# Design review: a helical minibinder against a Mn catalase-like protein

The starting design is an 82-residue minibinder that lays three helices against a largely helical surface of a Mn catalase-like protein.

Target sequence: MKGLQFFGNRVEDAANAFIDVLKYSDQSVTYPDFKDIDPWPDEIINMFYVIWKNAKFSELSAIIMYTQQSSRFEEISELMLGIGLVEMRHLDKISDFLQKADPYEDYSTMNINPTIEIGSTWEQALKIALNSEIETIGHYKKIQRAIAQYEERSDYNDVNYFLEKLIADEEHHMKLLKEAMGMDKATKGVTVIIK

Starting binder sequence: MKKKKKTTKKLAEELKEEVMEAALFFIENHGDDDDDMLAVYAFALIELPEKAKKNNLDPKTVAIMFLEIFEFLRKLKDILKQ

Predicted starting complex, target first:
């Protein structure tokens, strides 16, 4: 039990940090409830599978990229860990969705082959991460366009809203990354340089 | 001369066991809702990069280790809710 108590204390520390990490998501958009999700056509399911854990720019690859960047580059450590934890929640929520939308396949046993770039410097890491966010948003928007042909489904709005939440978080990540790079004009068009 | 070396699979099994024990402790003392499980995942995300750095593991290997841990913890959550 002593070793288990030690690990329990570290889990409590992580839980407290997780409350703070919610600032790394777009809190104005929430996750839908998946209780009314019916099975979806394979075309759509396969697109979710790809962005879930089987593409260069997937949620799984993003989690590992961000957490390794956090570990390797002290200058951006807190930022990258926070974003990585939001991406972990995306992975978990897509898993929940797929349990409803594809109940007859077990994708958990499929081989994966992610390609992950970390960067050699914290500045390069930011550029790599920003590109990853841009590509991921493009993938989610492609899924949004593909589901448009299913607007008559009773669960269409829930799936579309889920995609809007995922996109909103990734757009929030782009904003944070641009601020860290000095590219973002977040202060309403006014930049004040204070010495 | 033979050296004591851990395979990537053995390292993943060791971390999985550590996270499983932490998850059981946390769930018994707090609960098993989404936030409790995310705290356990956050613990794994803090520890796994350190092990990767210390053992010179490439990012693909780390991704596989994390996915195995993640899927194990999801199954554990489902079992404990029953």

Every structure here, and every gain, loss or tie in binding, is a computational estimate rather than a measurement.

Binder helix 1 covers target L4, F7 and V11. Helix 2 sets L38, Y41 and L45 around target M88, with salt bridges to target R10, R89 and K93. Helix 3 rests V62, A63 and F66 on the hydrophobic patch of target L60, I63 and I64, while its R74 pairs with target D92 and D96.

## V62S

Status of V62S: predicted affinity diminished versus the starting design, which remains the running best. Binder V62, in helix 3, lies against target I64; serine gives up that contact and hydrogen-bonds to target Q68. The polar bond probably does not repay the lost hydrophobic cover.

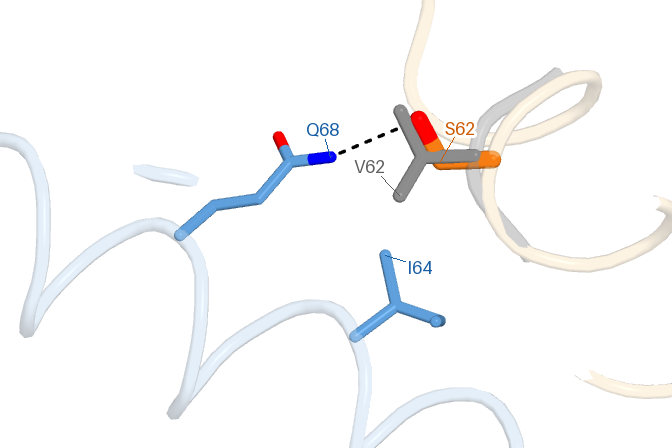
V62S beside target I64 and Q68, with the old side chain gray, the new one orange and target residues blue. These views use one predicted model apiece and draw its polar contacts as dashes; the description keeps to bonds found in a majority of the models.

## L45M+L67F

The L45M+L67F design is predicted to be the stronger binder and becomes the running best. In helix 2, methionine keeps leucine's contacts with target I63, T67, L85 and M88 and adds G84. In helix 3, phenylalanine keeps target K53 and I112 and also reaches W52, L60 and Y107.

Fuller hydrophobic contact plausibly outweighs losses elsewhere, including the salt bridge from binder E71 to target K53. Neither substitution can be credited alone.

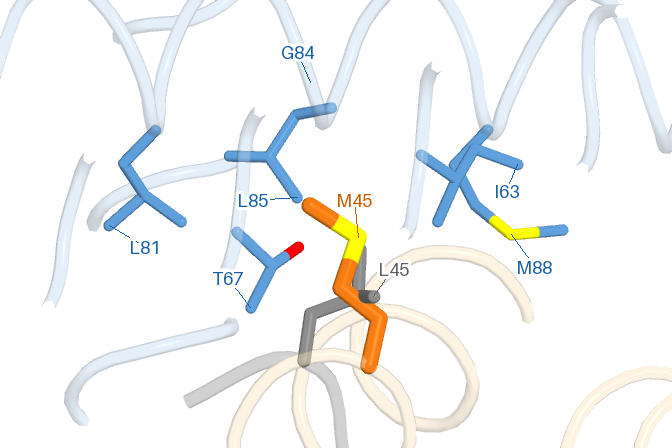
L45M among target I63, T67, G84, L85 and M88.

## A39E+F66Y

For A39E+F66Y, the computed effect on binding is strongly unfavorable. Binder A39, in helix 2, sits against target A15, whereas glutamate only grazes A14 and F18. Tyrosine at binder position 66 keeps target I63 and I64 and hydrogen-bonds to T67, but loses L60 and M88. Both substitutions bring polar groups to nonpolar surfaces, so either could be costly.

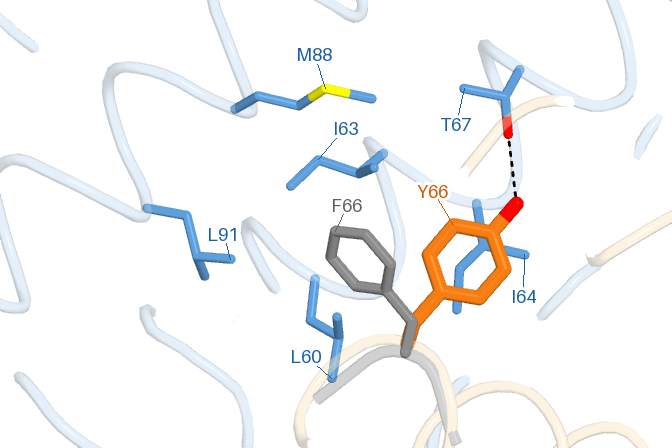
F66Y with target L60, I63, I64, T67 and M88.

## I64K

Here is the call for I64K: predicted binding is down. The binder's own I64, in helix 3, contacts target T109 and I112, while lysine merely brushes I112. Binder F70 also loses target Y107. In this design, the branched hydrophobic side chain seems to seat the helix better against the target loop.

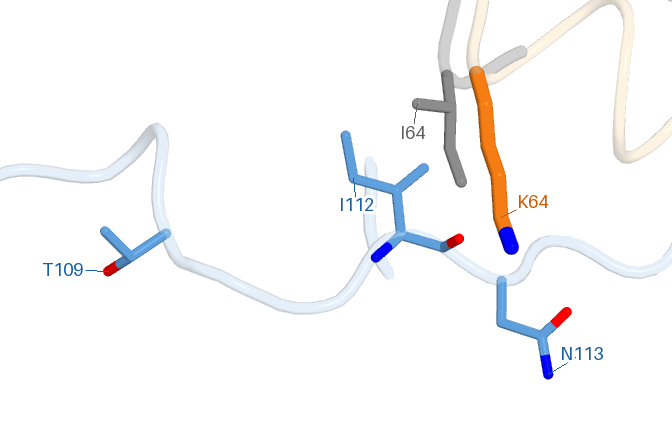
Binder substitution I64K near target T109, I112 and N113.

## P49L

Status of P49L: modelled affinity improved, and the substitution is carried forward. Proline in helix 2 touches target T67; leucine reaches Q68 as well, and binder Y41 gains a hydrogen bond to target D92. Proline interrupts helical backbone hydrogen bonding, so its removal may matter more than leucine's particular contacts.

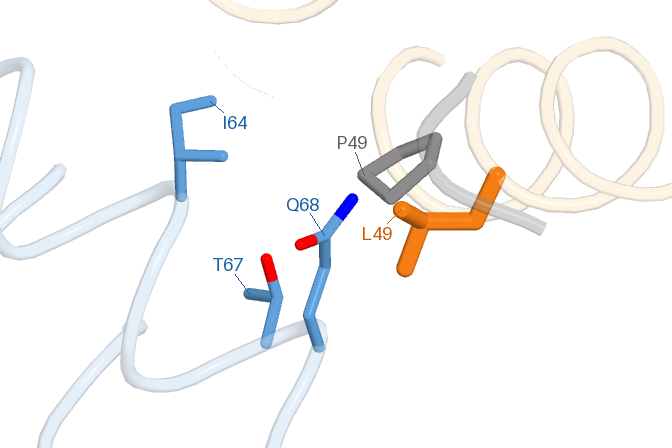
P49L beside target I64, T67 and Q68.

## F43R+L49T

Built from the running best, F43R+L49T is predicted to bind neither more strongly nor more weakly, and is not kept. At binder position 43, in helix 2, contact shifts from target R10 to F7. Threonine only skims target T67, Q68 and S71. Unless the substitutions offset each other, leucine's closer fit there is dispensable.

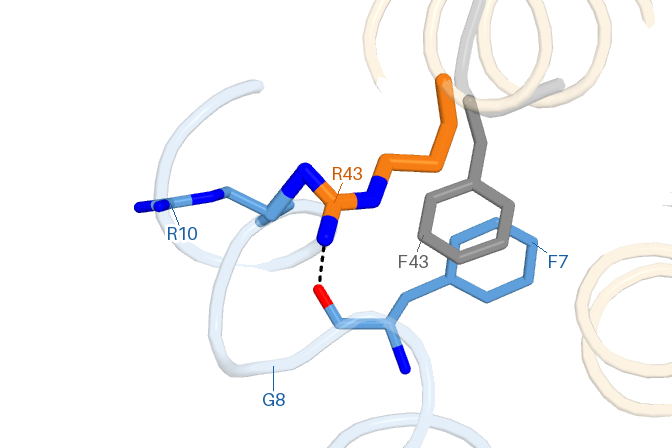
F43R with target F7, G8 and R10.

## F26W+E68Q

The computed effect of F26W+E68Q on binding is neutral. Binder F26, in helix 1, has no stable partner in the running best, and tryptophan makes only glancing contact with target V11 and A15. Binder position 68, in helix 3, grazes target T109 with either side chain. Neither substitution is kept.

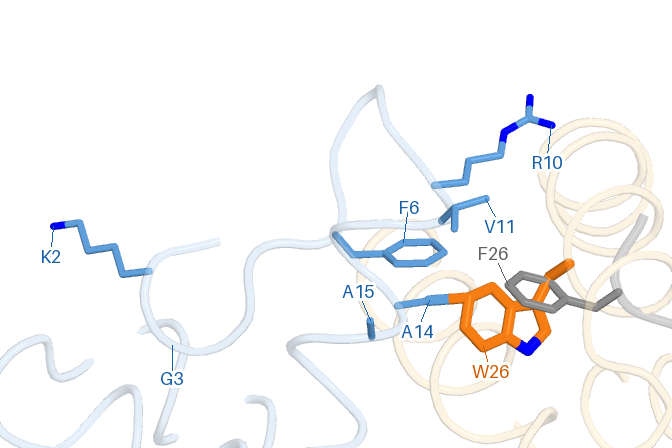
F26W near target residues including R10, V11, A14 and A15.

## H30Y

The call for H30Y is that predicted binding is flat. Neither histidine nor tyrosine at this helix 1 position holds a lasting contact with the target, which probably explains the tie. The running best stands.

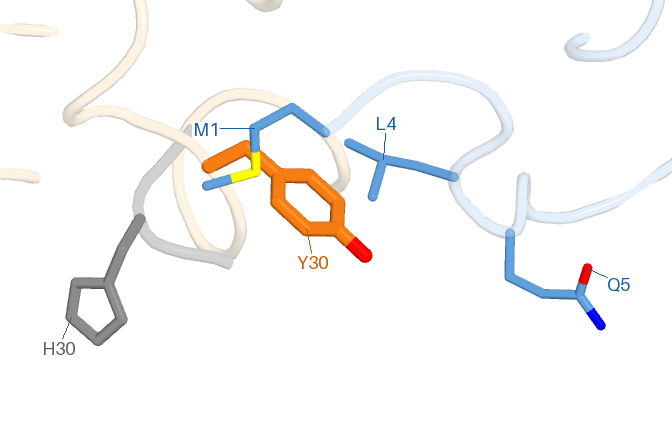
H30Y near target M1, L4 and Q5, with the old binder overlaid on the new pose.

## D34S+E50A

Status of D34S+E50A: predicted affinity retained, with no change of running best. Binder D34 pairs with target K93 but also lies near the like-charged D92; serine removes both interactions. Also in helix 2, alanine removes E50's salt bridge to target R10, and binder D35 loses its bridge to target R89. These charge pairs appear to contribute little on balance.

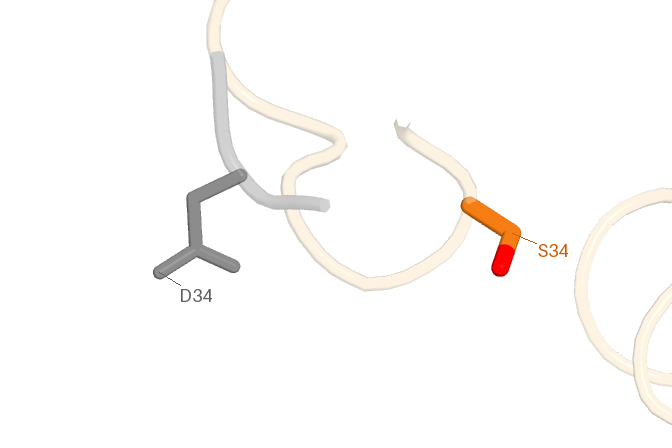
D34S with the old binder overlaid on the new pose and no target residue close enough to draw.

## P59N

The P59N design is modelled as neither stronger nor weaker than the running best and is set aside. Asparagine in helix 3 keeps proline's contact with target I116, adds target I64 and Q68, and hydrogen-bonds to Q68. Binder V62, I64 and F67 lose contact with target I64, T109 and Y107, respectively, so gains and losses may cancel.

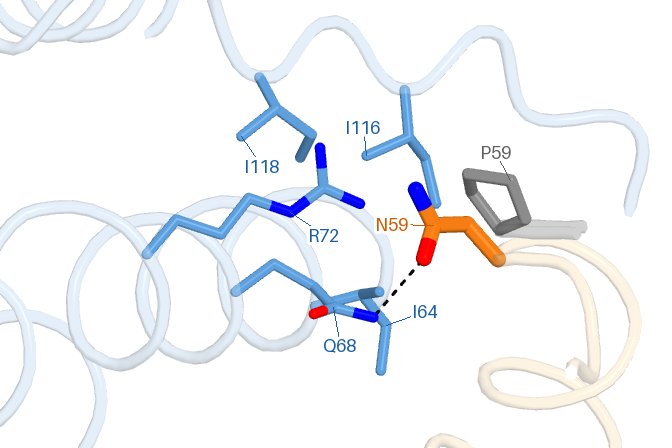
P59N among target I64, Q68, R72, I116 and I118.

## D34A

D34A is evaluated as neutral for predicted binding and is not kept. Alanine loses both the attraction to target K93 and the repulsion from D92, plausibly an even trade. Target R89 switches its salt bridge from binder D35 to D36, suggesting that this acidic stretch can settle in different ways.

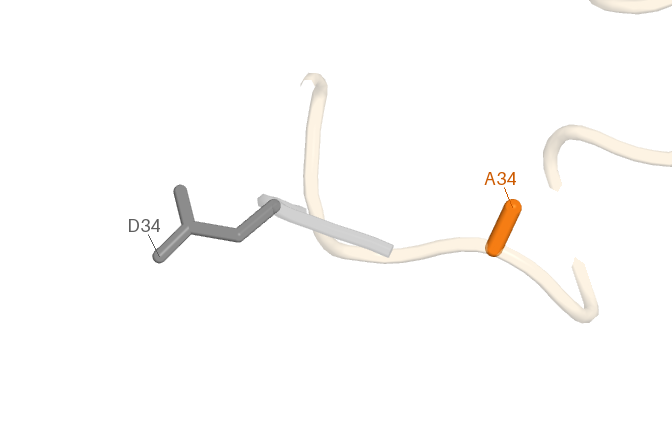
D34A with the old binder superimposed on the new pose and no target residue in drawing range.

## D34S

Here is the call for D34S alone: computed binding is flat, and the running best stands. Like alanine, serine has no stable target contact, and the bridge from binder D35 to target R89 again disappears. Aspartate appears to offer no net advantage at binder position 34.

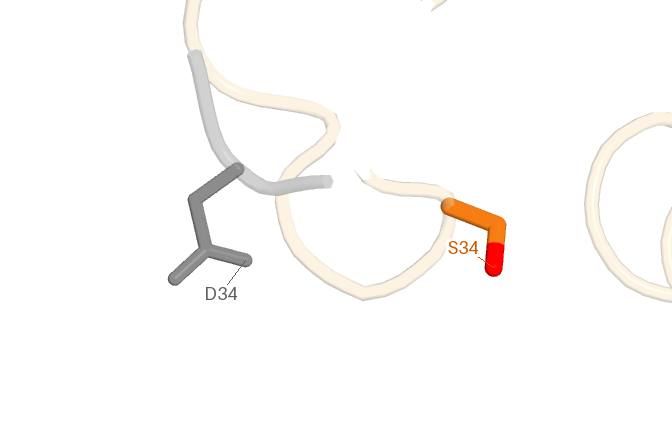
D34S, the old binder laid over the new pose, with no target residue near enough to show.

## L38D+R74F

Status of L38D+R74F: predicted affinity greatly diminished versus the running best. Binder L38 normally nestles against target V21, M88 and R89. Binder R74 forms salt bridges with target D92 and D96 and hydrogen bonds with S95, Q99 and Y107.

The variant cannot be placed reliably on the target, so its contacts are unknown. Putting a charge in a hydrophobic site or stripping out the arginine's polar network could each account for the drop.

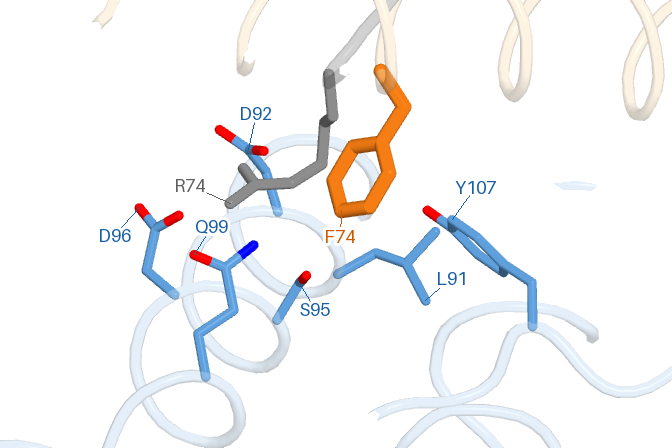
R74F with target D92, S95, D96, Q99 and Y107.

## D36T

The D36T design is predicted to be the stronger binder and becomes the running best. Neither residue at this helix 2 position contacts the target consistently, so direct contacts do not explain the gain. Elsewhere, binder F25, A39 and F66 pick up target L4, A15 and I64, respectively, while binder M45 and L49 lose contacts. Removing a charge from a run of aspartates may ease repulsion within the binder.

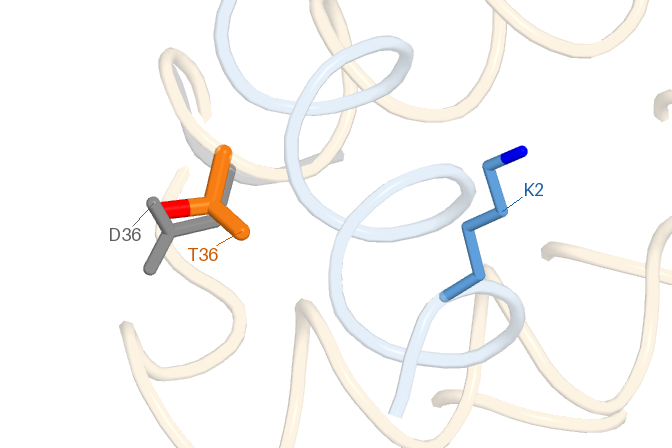
D36T with target K2.

## P59N+I64K

For P59N+I64K, the computed effect on binding is neutral, and the pair is not kept. Asparagine retains target I116, adds target I64 and hydrogen-bonds to Q68. Binder I64 now only brushes target I112, and lysine lies more firmly against it. Lysine's earlier penalty may be absent because isoleucine has less contact to lose here, or because asparagine compensates.

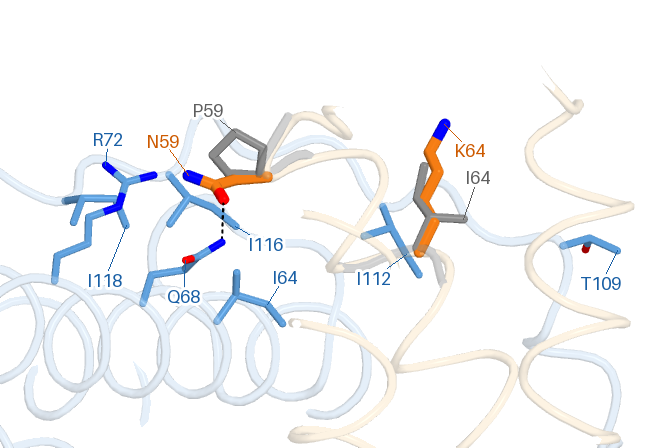
P59N+I64K with target I64, Q68, T109, I112 and I116.

## E71L

The call for E71L is that predicted binding is flat. Glutamate in helix 3 lightly touches target W52, S95 and Y107, while leucine settles against Y107. That nonpolar contact apparently adds too little to displace the running best.

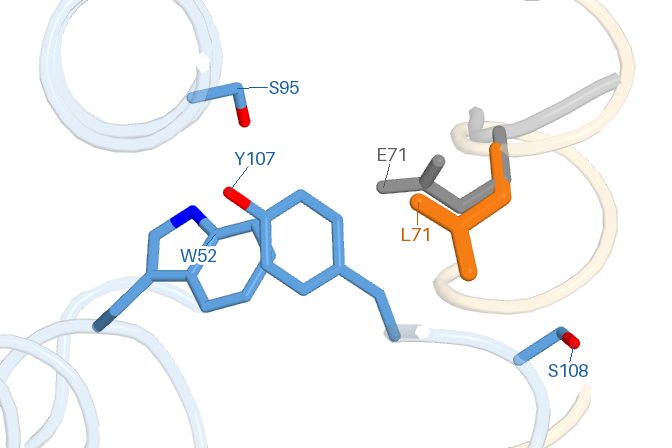
E71L beside target W52, S95, Y107 and S108.

## H30Y+P59N

Status of H30Y+P59N: modelled affinity retained, with neither substitution carried forward. Binder position 30 still finds no stable partner. Asparagine again touches target I64 and hydrogen-bonds to Q68, while binder K60 loses target P114 and binder F66 loses target I64. The tie agrees with each substitution's result alone.

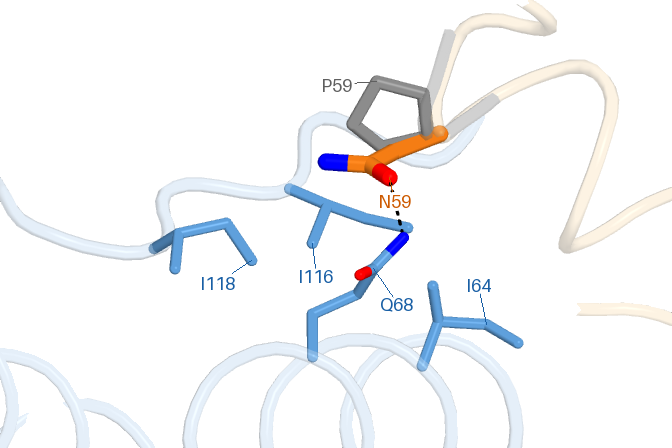
P59N with target I64, Q68, I116 and I118.

## A39E+I46K

Built from the running best, A39E+I46K is predicted to be neither stronger nor weaker, and is not kept. Glutamate trades alanine's contact with target A15 for F18. Further along helix 2, I46 grazes target R10, whereas lysine lies against target L81. Glutamate is tolerated in this setting, which points toward F66Y as the cause of the earlier large loss without isolating it.

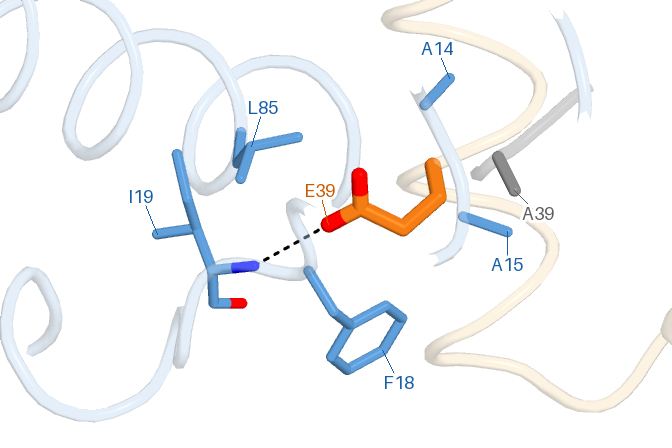
A39E among target A14, A15, F18, I19 and L85.

## The final design: D36T+L45M+P49L+L67F

The best design overall carries D36T+L45M+P49L+L67F. It is predicted to bind far better than the start, and its interface is modelled with confidence.

Final binder sequence: MKKKKKTTKKLAEELKEEVMEAALFFIENHGDDDDTMLAVYAFAMIELLEKAKKNNLDPKTVAIMFFEIFEFLRKLKDILKQ

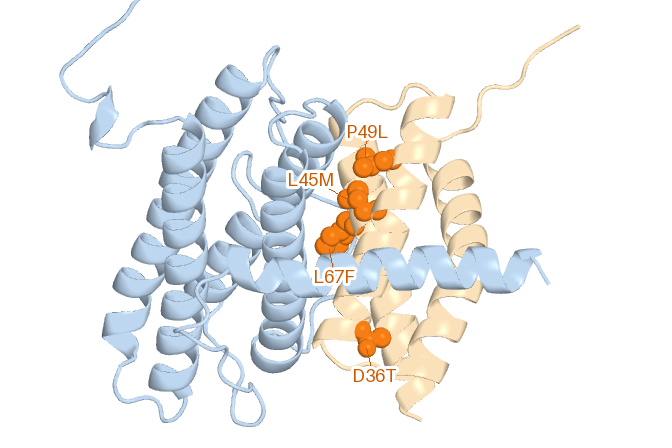
The final complex, with the target pale blue, the binder pale orange and side chains that differ from the start as orange spheres.

## What this target wants from a binder

The predictions favor a hydrophobic center over target L60, I63, I64 and M88, supplied by binder L38, M45, V62, A63 and F66. Beside it, binder F67 reaches target W52 and I112, and binder F70 covers target L91. The support for methionine at 45 and phenylalanine at 67 applies to them as a pair. At the polar edge, arginine at binder position 74 complements target D92, D96 and Q99, and binder Y41 hydrogen-bonds to target D92.

The predictions also favor leucine over proline at binder position 49 and threonine over aspartate at 36. Neither holds a steady target contact in the final design, so both may act through the shape or stability of helix 2. Binder positions 26, 30, 34, 50, 59, 68 and 71 accept the substitutions tried without predicted gain.

The changes to avoid, on these predictions, are serine at binder position 62, lysine at 64 where isoleucine engages the target loop, and above all the pairs A39E+F66Y and L38D+R74F. Each puts a polar or charged group in place of a nonpolar contact, and where a new hydrogen bond forms, it does not make up the predicted loss.